Side chains at a modelled nanobody interface

The target is the UPF0235 protein SAMN05421742_103105 from Alphaproteobacteria.

Target sequence: MDDLPISPAGDGVRLRVKLAPRASRNALGAIAADADGRALLKCSVTAPPADGAANAALVRLLAKSLDLPKSAITITAGQSDRLKTLHLAGAPEELMRRLPPLLGKDRR

Starting nanobody, numbered sequentially along the chain: QVQLQESGGGLVQAGGSLRLSCVASGRGASLDNVVWFRQAPGKERKFVAAIGSRSTVYAESVKGRFTISRDNAKNTVHLQMNSLKPEDTAVYYCHSDSDDNDPGYWGKGTQVTVSS

Predicted structure:
């Protein structure tokens, strides 16, 4: 099943990410599946994985790519893991309409 | 240094309106990405509304009642609050995101009190 890596959650949406630190560039990548078949968004950052640098770079990348303020983006799980869950604040219905087209395998 | 100043708070009856302002000053001040938060006594700060370079985002509880806007000529962001409810009572803070490694800047807050 091709699920989206984004879903309504509380006062916003939940986004699942697989982060690759020490990459050649900062970029949103393809939507992929984890071992259980659940969708996640691949993201890469140039920052190293140490001292929260990769997490901060991920938040900056998402803020820029999704046109959201950094403070609207929170890592809620996986702080020290490549598989991360984030919360993006806002009205869930509006975000679920606006954000999925900015993600996905055909994004260029 | 960048400084943010909120204003426009006060006491209003339910159903009323207030217009908050967030003014940025100082070297390199920018309001390209601003978030309003609010904090009721004893509660955590909650997201209210955000304005980015191309879009706006609202919390579900305020969508349709609040409008965020930016006046670049005055380096000011506004939050127009209509149809106010007692549950909107809080201190309202603006926060300006900045580039790259800067954690951003907080204002000192402005009190909004909505009486029933």
């Amino acid at each position: 099943m091709d699920d989206l890596p984004i879903s309504p959650a509380g006062d916003g949406v939940r986004l699942r990410v697989k982060l690759a630190p020490r990459a050649s560039r900062n970029a949103l990548g393809a939507i992929a599946a984890d071992a259980d078949g659940r969708a996640l968004l691949k993201c890469s950052v140039t920052a190293p994985p140490a001292d929260g640098a990769a997490n901060a770079a991920l938040v900056r990348l998402l803020a820029k790519s999704l046109d959201l303020p950094k403070s609207a983006i929170t890592i809620t799980a996986g702080q020290s893991d490549r598989l991360k869950t984030l919360h993006l604040a806002g009205a869930p219905e509006e975000l679920m309409r606006r954000l999925p087209p900015l993600l996905g395998k055909d994004r260029r | 240094q960048v400084q943010l100043q909120e204003s426009g708070g006060g006491l209003v009856q339910a159903g009323g309106s207030l217009r908050l302002s967030c003014v940025a000053s100082g070297r390199g001040a920018s309001l390209d990405n601003v978030v309003w938060f609010r904090q009721a006594p004893g509660k955590e700060r909650k997201f209210v509304a955000a304005i980015g370079s191309r879009s706006t985002v609202y919390a579900e509880s305020v969508k349709g009642r609040f409008t965020i806007s930016r006046d670049n000529a005055k380096n000011t962001v506004h939050l127009q609050m209509n149809s106010l409810k007692p549950e909107d009572t809080a201190v309202y803070y603006c926060h300006s995101d900045s580039d790259d490694n800067d954690p951003g800047y907080w204002g000192k807050g402005t009190q909004v009190t909505v009486s029933s």

Nothing here is measured in the laboratory: all structures and effects on binding are computed predictions.

The first candidate puts glutamate in place of Asp99, a CDR3 residue of the nanobody that only grazes the target's Lys70. The calculation rates the two about equally, so the starting design remains the reference against which candidates are compared. Glu99 brushes the target's Arg60 and Lys70, while elsewhere the nanobody's Val57 gains packing and its Asp102 loses a hydrogen bond. The longer acid probably engages too loosely to matter.

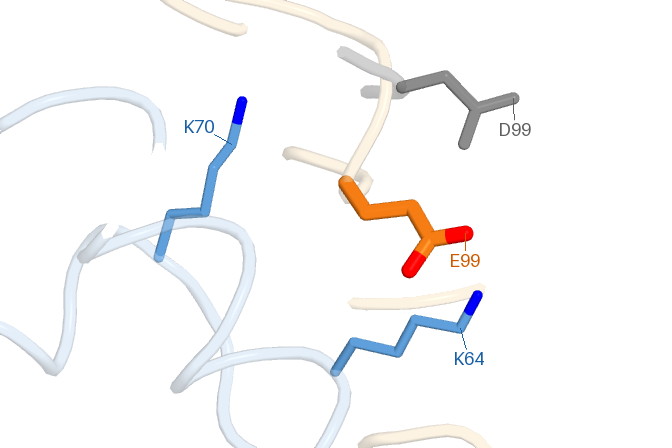
Glutamate in place of Asp99 near the target's Lys64 and Lys70, with the old side chain gray, the new one orange and target residues blue. Here and below, any dashes link polar atoms that lie close in one sampled model; some don't hold up in repeat predictions, and the text doesn't count them.

Next comes asparagine in place of Asp32, a CDR1 residue with no lasting contact to the target. This candidate comes out behind in the prediction, and the model cannot place it reliably on the target. The contacts do not explain why removing this charge matters.

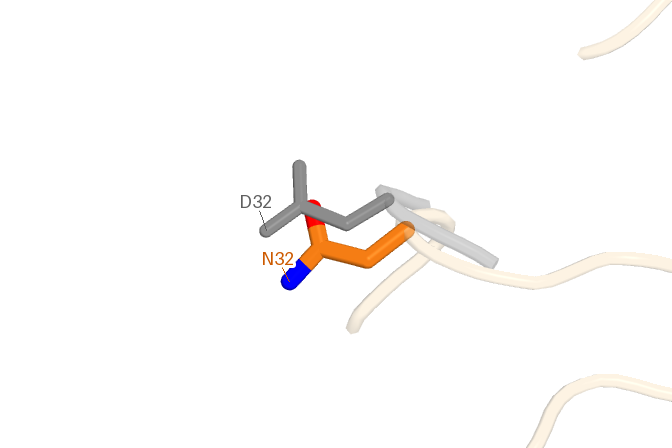
Asparagine in place of Asp32, with no target residue close enough to draw.

In CDR3, asparagine is tried in place of Asp97, which packs against the target's Pro69 and Lys70 and hydrogen-bonds to the Lys70 backbone. The substitution is disfavored by the calculation, and no dependable binding arrangement emerges. Asparagine keeps the shape but loses the charge, suggesting that the carboxylate itself is useful beside this lysine.

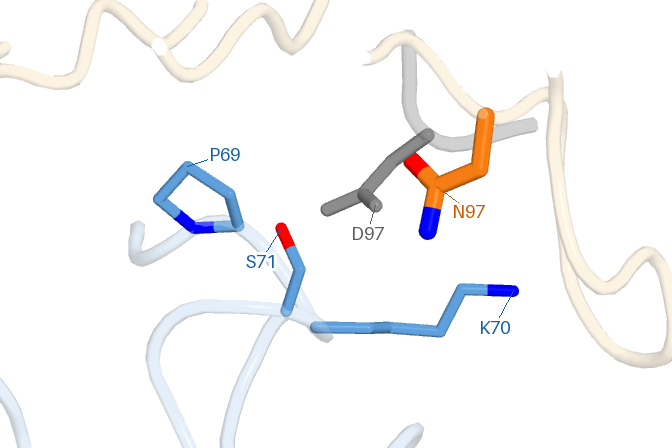
Asparagine in place of Asp97, laid onto the reference pose by the target's Pro69, Lys70 and Ser71.

Serine in place of Thr56 alters a CDR2 residue that makes only glancing contact with the target's Glu94. The modelled interface is essentially unchanged, and the reference stays. Ser56 skims Glu94 just as threonine does, so the missing methyl group appears to contribute little.

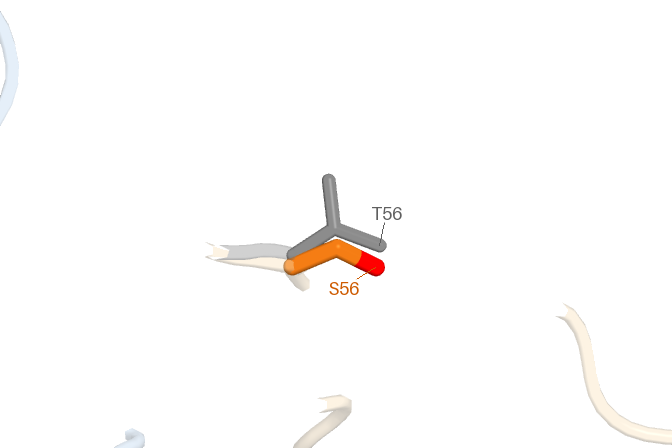
Serine in place of Thr56, with no target residue within drawing range.

Another candidate has proline in place of Ala50, which rests against the target's Pro69 at the start of CDR2. The substitution is predicted to destabilize the complex, and the binding geometry becomes uncertain. Proline restricts the backbone and lacks an amide hydrogen, so it may distort the strand that presents this small contact.

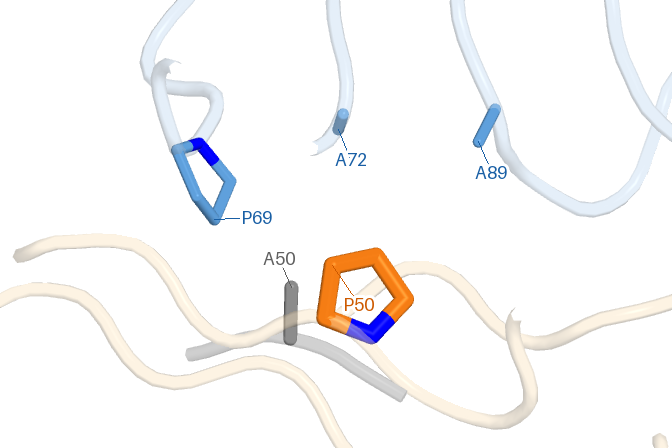
Proline in place of Ala50, with the target's Pro69, Ala72 and Ala89.

Nearby in CDR2, serine goes in place of Gly52, which scarcely reaches the target's Asp67. The modelled interface improves greatly, and this candidate becomes the reference. Ser52 packs against Asp67 and hydrogen-bonds to both its side chain and its backbone, while the nanobody's Asn33 gains contact with the target's Pro69. A small hydroxyl side chain seems to fill a gap and supply a donor where the target offers acceptors.

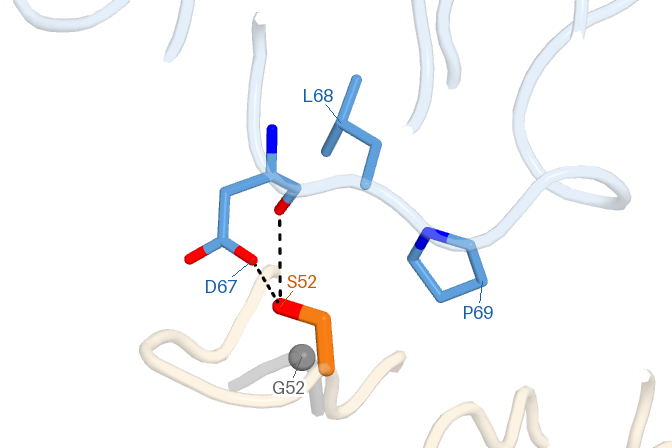
Serine in place of Gly52, beside the target's Asp67, Leu68 and Pro69.

With Ser52 carried forward, leucine is tried in place of Asp97, which in this reference lies against the target's Lys70. The candidate falls far behind in the prediction and has no trustworthy placement. Like asparagine, leucine removes the negative charge, and it also gives up side-chain hydrogen bonding, which may account for the heavy cost.

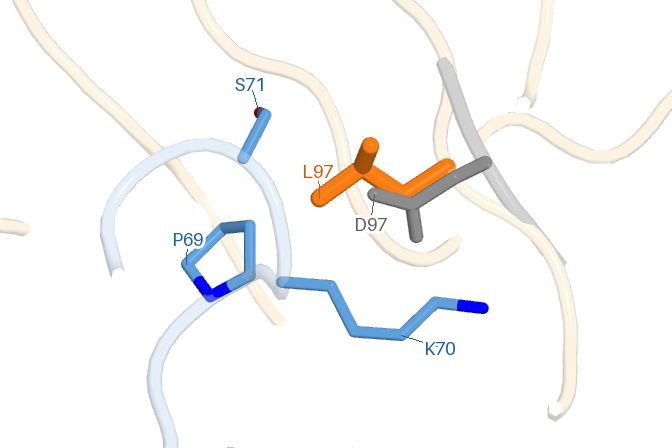
Leucine in place of Asp97, overlaid on the reference pose with the target's Pro69, Lys70 and Ser71.

Isoleucine in place of Val57 enlarges a CDR2 residue that lightly touches the target's Leu68, Ala89, Gly90, Leu95 and Arg98. The calculation favors neither version, and valine is retained. Ile57 does pack against Leu68 and Arg98. This largely nonpolar patch apparently has room for another carbon, though firmer contact brings no net predicted gain.

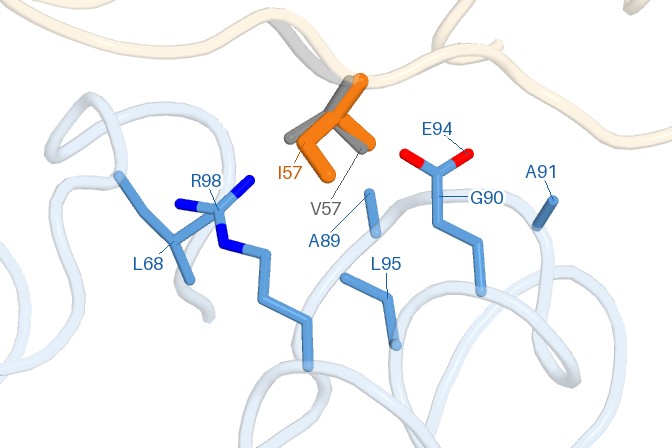
Isoleucine in place of Val57, among target residues including Leu68, Gly90, Leu95 and Arg98.

The following candidate carries glutamine in place of Tyr58, a CDR2 residue whose backbone hydrogen-bonds to the backbone of the target's Ala91. This is predicted to stabilize the complex, and Gln58 joins Ser52 in the reference. The backbone bond persists, and the nanobody's Val57 now packs against the target's Leu95, although its Lys63 loses a salt bridge to the target's Glu94. Glutamine makes no new contact itself, so the benefit may be indirect, perhaps through a better-seated strand.

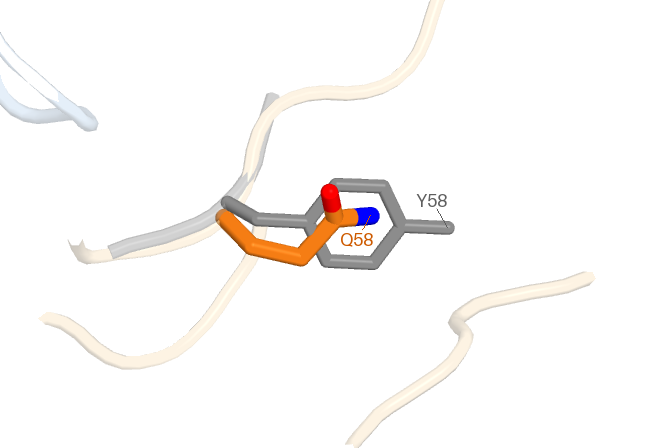
Glutamine in place of Tyr58, with no target residue near enough to show.

Phenylalanine is then put in place of Val57, which now sits against the target's Gly90 and Leu95. The modelled interface deteriorates sharply. Phe57 packs against the target's Leu68, Pro69 and Arg98 instead, and the nanobody's His95 loses both its hydrogen bond and its packing with the target's Ser71. A patch that accepts isoleucine may be too tight for a ring, which could shift the nanobody at the expense of contacts elsewhere.

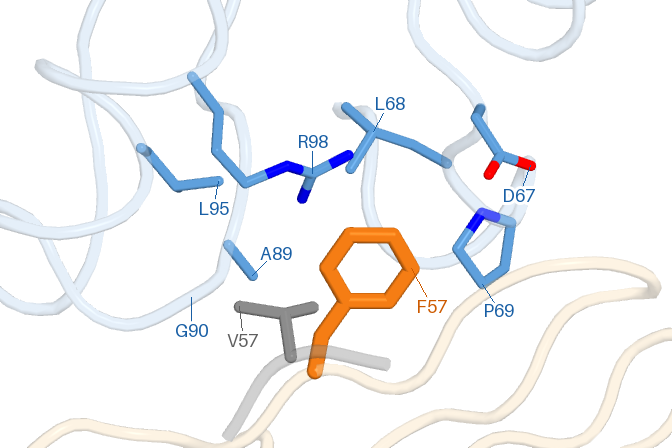
Phenylalanine in place of Val57, with target residues including Leu68, Pro69, Gly90, Leu95 and Arg98.

In CDR1, isoleucine goes in place of Val35, which packs against the target's Pro69 and Ser71. The calculation strongly disfavors this candidate and finds no convincing way to seat it. The two residues are chemically alike, so the likeliest explanation is a space too snug for anything longer than valine.

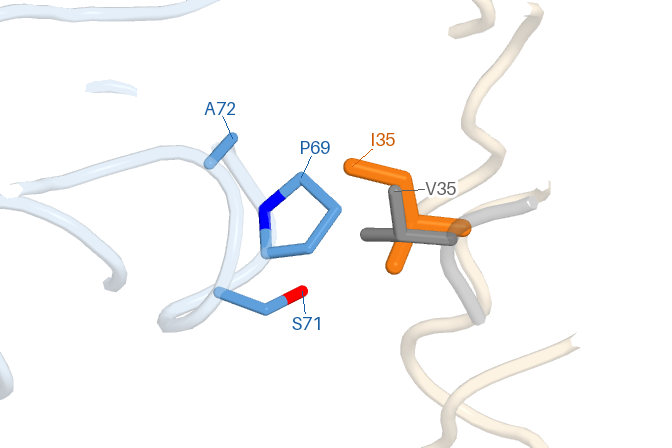
Isoleucine in place of Val35, facing the target's Pro69, Ser71 and Ala72.

Glycine in place of Asp97 removes the side chain that rests on the target's Lys70. The substitution is predicted to destabilize the complex severely, leaving the nanobody's position unresolved. Since an amide, a hydrophobic group and no side chain all fare worse than aspartate, crowding is an unlikely common cause. Loss of the carboxylate fits all three.

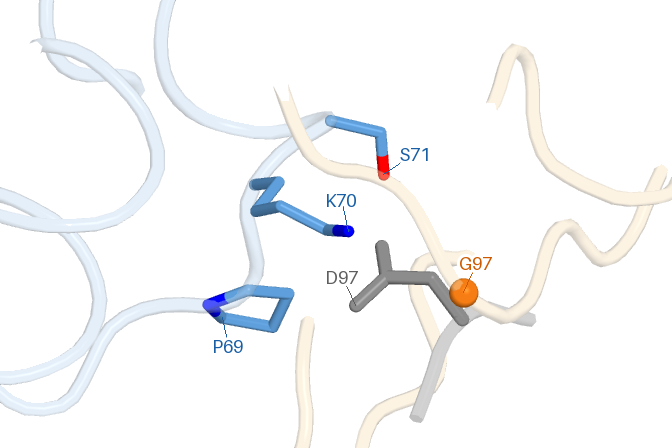
Glycine in place of Asp97, superimposed on the reference pose near the target's Pro69, Lys70 and Ser71.

Proline is tried in place of Val57, the nanobody's contact with the target's Gly90 and Leu95. It comes out well behind in the prediction, with no reliable model of the complex. Proline is compact and nonpolar, but its ring constrains the main chain, possibly disturbing the neighboring backbone bond between the nanobody's Gln58 and the target's Ala91.

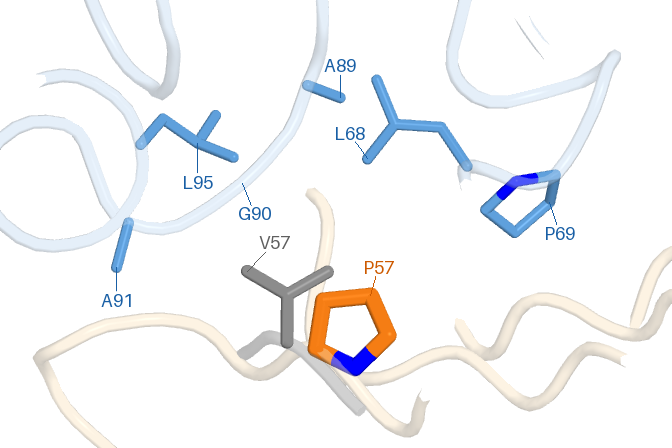
Proline in place of Val57, with target residues including Leu68, Gly90, Ala91 and Leu95.

Lysine in place of Thr56 adds a positive charge at a position that grazes the target's Glu94 and Arg98. The modelled interface deteriorates markedly. Lys56 only brushes Glu94 and forms no salt bridge, while the nanobody's Ser52, Val57 and Glu60 lose their packing against the target's Pro69, Leu95 and Ala91, respectively. Given that serine is tolerated, the trouble may be lysine's length or its charge near the target's Arg98.

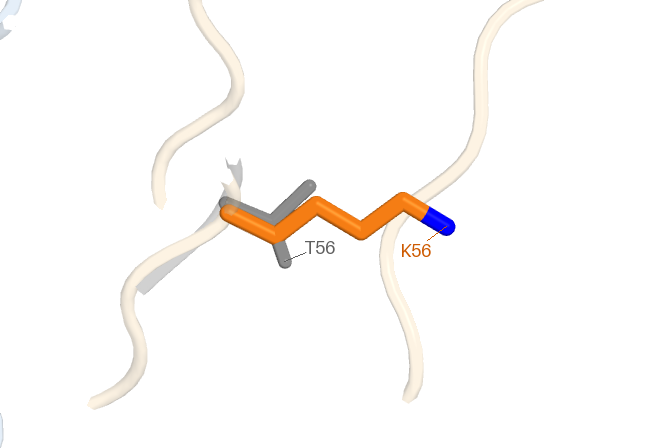
Lysine in place of Thr56, with no target residue close enough to appear.

In CDR3, arginine goes in place of Asp102, whose backbone hydrogen-bonds to the target's Lys70. The calculation favors this candidate, which becomes the reference. Arg102 hardly reaches Lys70, and the nanobody's Asp100 loses a salt bridge to the target's Lys64. In CDR2, however, Ser52 gains packing against the target's Leu68, and the backbones of Ser53 and Arg54 gain hydrogen bonds to the target's Asp67. The advantage seems to come from a shift in how the nanobody sits, though the contacts do not show why arginine causes it.

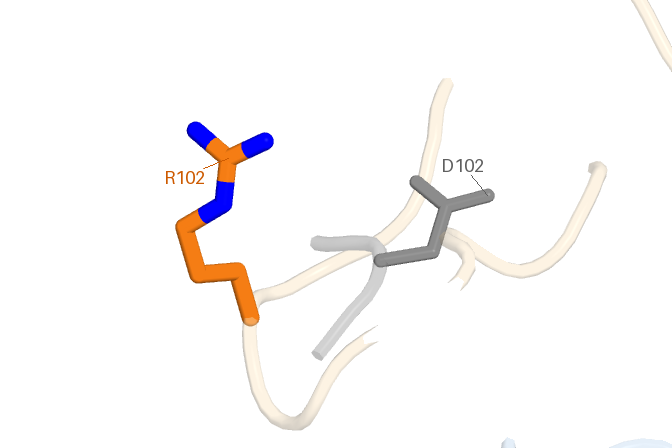
Arginine in place of Asp102, with the old binder laid onto the new pose and no target residue close enough to draw.

With Ser52, Gln58 and Arg102 carried forward, threonine is tried in place of Ile51, a CDR2 residue in faint contact with the target's Pro69. The candidate lands far behind in the prediction. Thr51 has no stable contact with the target. The nanobody's Arg54 gains packing and a salt bridge with the target's Asp67, but Ser52 loses its packing on Asp67 and its bond to that residue's backbone, and the nanobody's Val35 loses the target's Ser71. Isoleucine probably supports CDR2 from within, a role that a new salt bridge cannot replace.

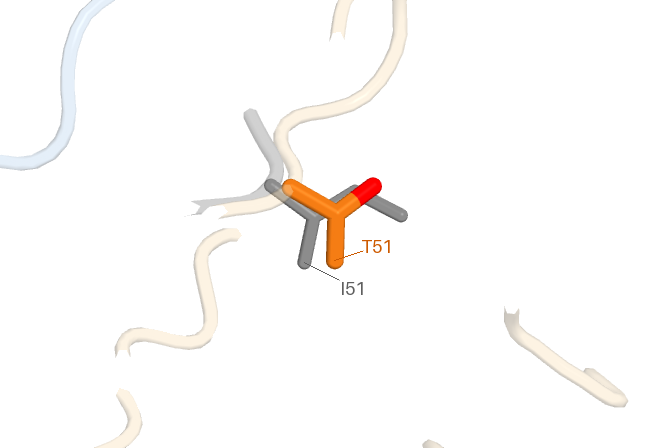
Threonine in place of Ile51, with no target residue in drawing range.

Arginine in place of Ser55 changes a CDR2 residue that hydrogen-bonds to the target's Asp67, through both backbone and side chain, and to the target's Arg98. A large destabilization of the complex is predicted, and the model settles on no credible arrangement. Although arginine could attract Asp67, it is probably too long to reproduce these close bonds, and it brings a like charge toward Arg98.

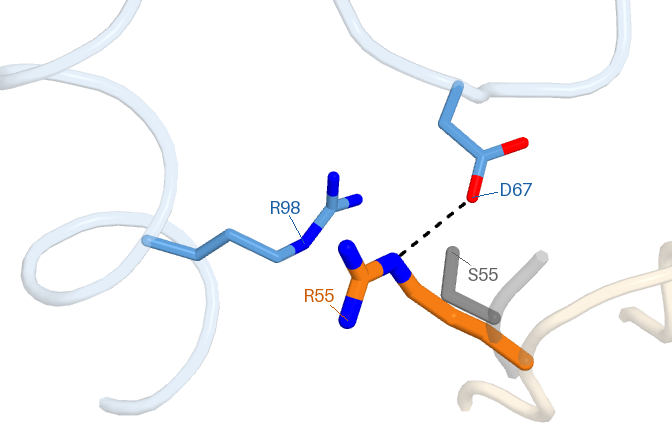
Arginine in place of Ser55, with the target's Asp67 and Arg98.

Lysine is also tried in place of Val35, the CDR1 residue lying against the target's Pro69 and Ser71. It is heavily disfavored by the calculation, and its placement on the target is uncertain. As with isoleucine, the side chain likely exceeds the available space, and here it would also bury a charge beside a nonpolar ring.

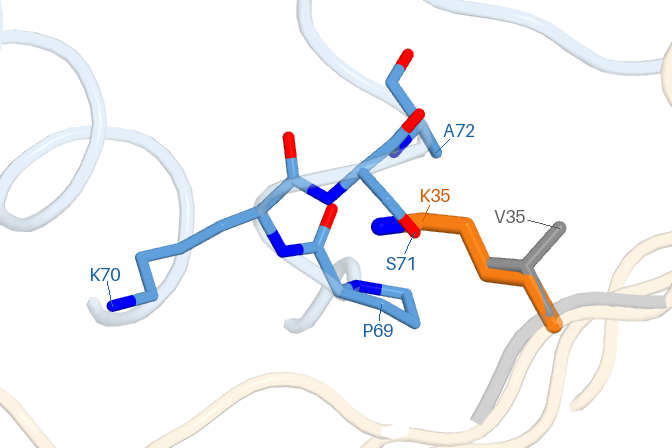
Lysine in place of Val35, laid onto the reference pose by the target's Pro69, Lys70, Ser71 and Ala72.

The best design overall combines serine in place of Gly52, glutamine in place of Tyr58 and arginine in place of Asp102. It comes out far ahead of the starting nanobody in the prediction, and its interface is modelled with confidence.

Final sequence: QVQLQESGGGLVQAGGSLRLSCVASGRGASLDNVVWFRQAPGKERKFVAAISSRSTVQAESVKGRFTISRDNAKNTVHLQMNSLKPEDTAVYYCHSDSDDNRPGYWGKGTQVTVSS

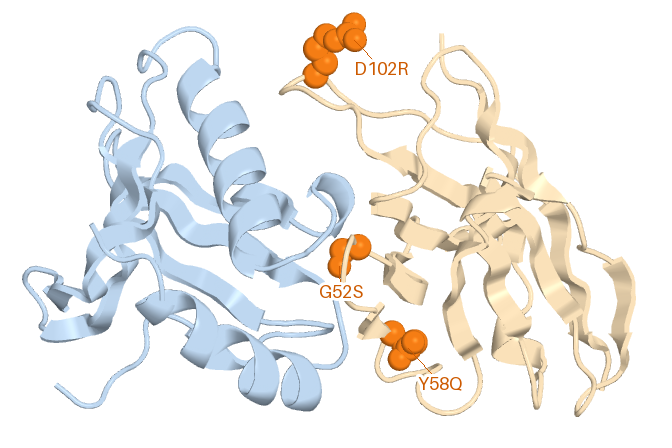
The whole final complex, with the target pale blue, the nanobody pale orange and the side chains that differ from the start as orange spheres.

The predictions favor a binder that closely follows the target's stretch from Asp67 to Ser71. Asp67 is best met by the small hydroxyl side chains of the nanobody's Ser52 and Ser55, together with the backbone from Ser53 to Ser55. The target's Pro69 suits the compact, nonpolar Val35 and Ala50. The target's Lys70 calls for the nanobody's Asp97, aided by hydrogen bonds from Ser98 and Asp100, while the target's Ser71 pairs with the nanobody's His95.

At the target's second patch, from Ala89 to Arg98, the predictions favor valine or isoleucine at nanobody position 57 and threonine or serine at 56. The nanobody's Phe47 and Glu60 add packing there, and position 58 bonds to the target's Ala91 through its backbone. Gln58, Arg102, Ile51 and Asp32 are preferred to the alternatives tried, apparently for indirect reasons.

The calculations argue against longer side chains at nanobody position 35, long basic ones at 55 or 56, an aromatic ring at 57, proline at 50 or 57, and removal of the acid at 97. Above all, they favor small, well-fitted side chains that leave the hydrogen bonds around the target's Asp67 and Lys70 intact.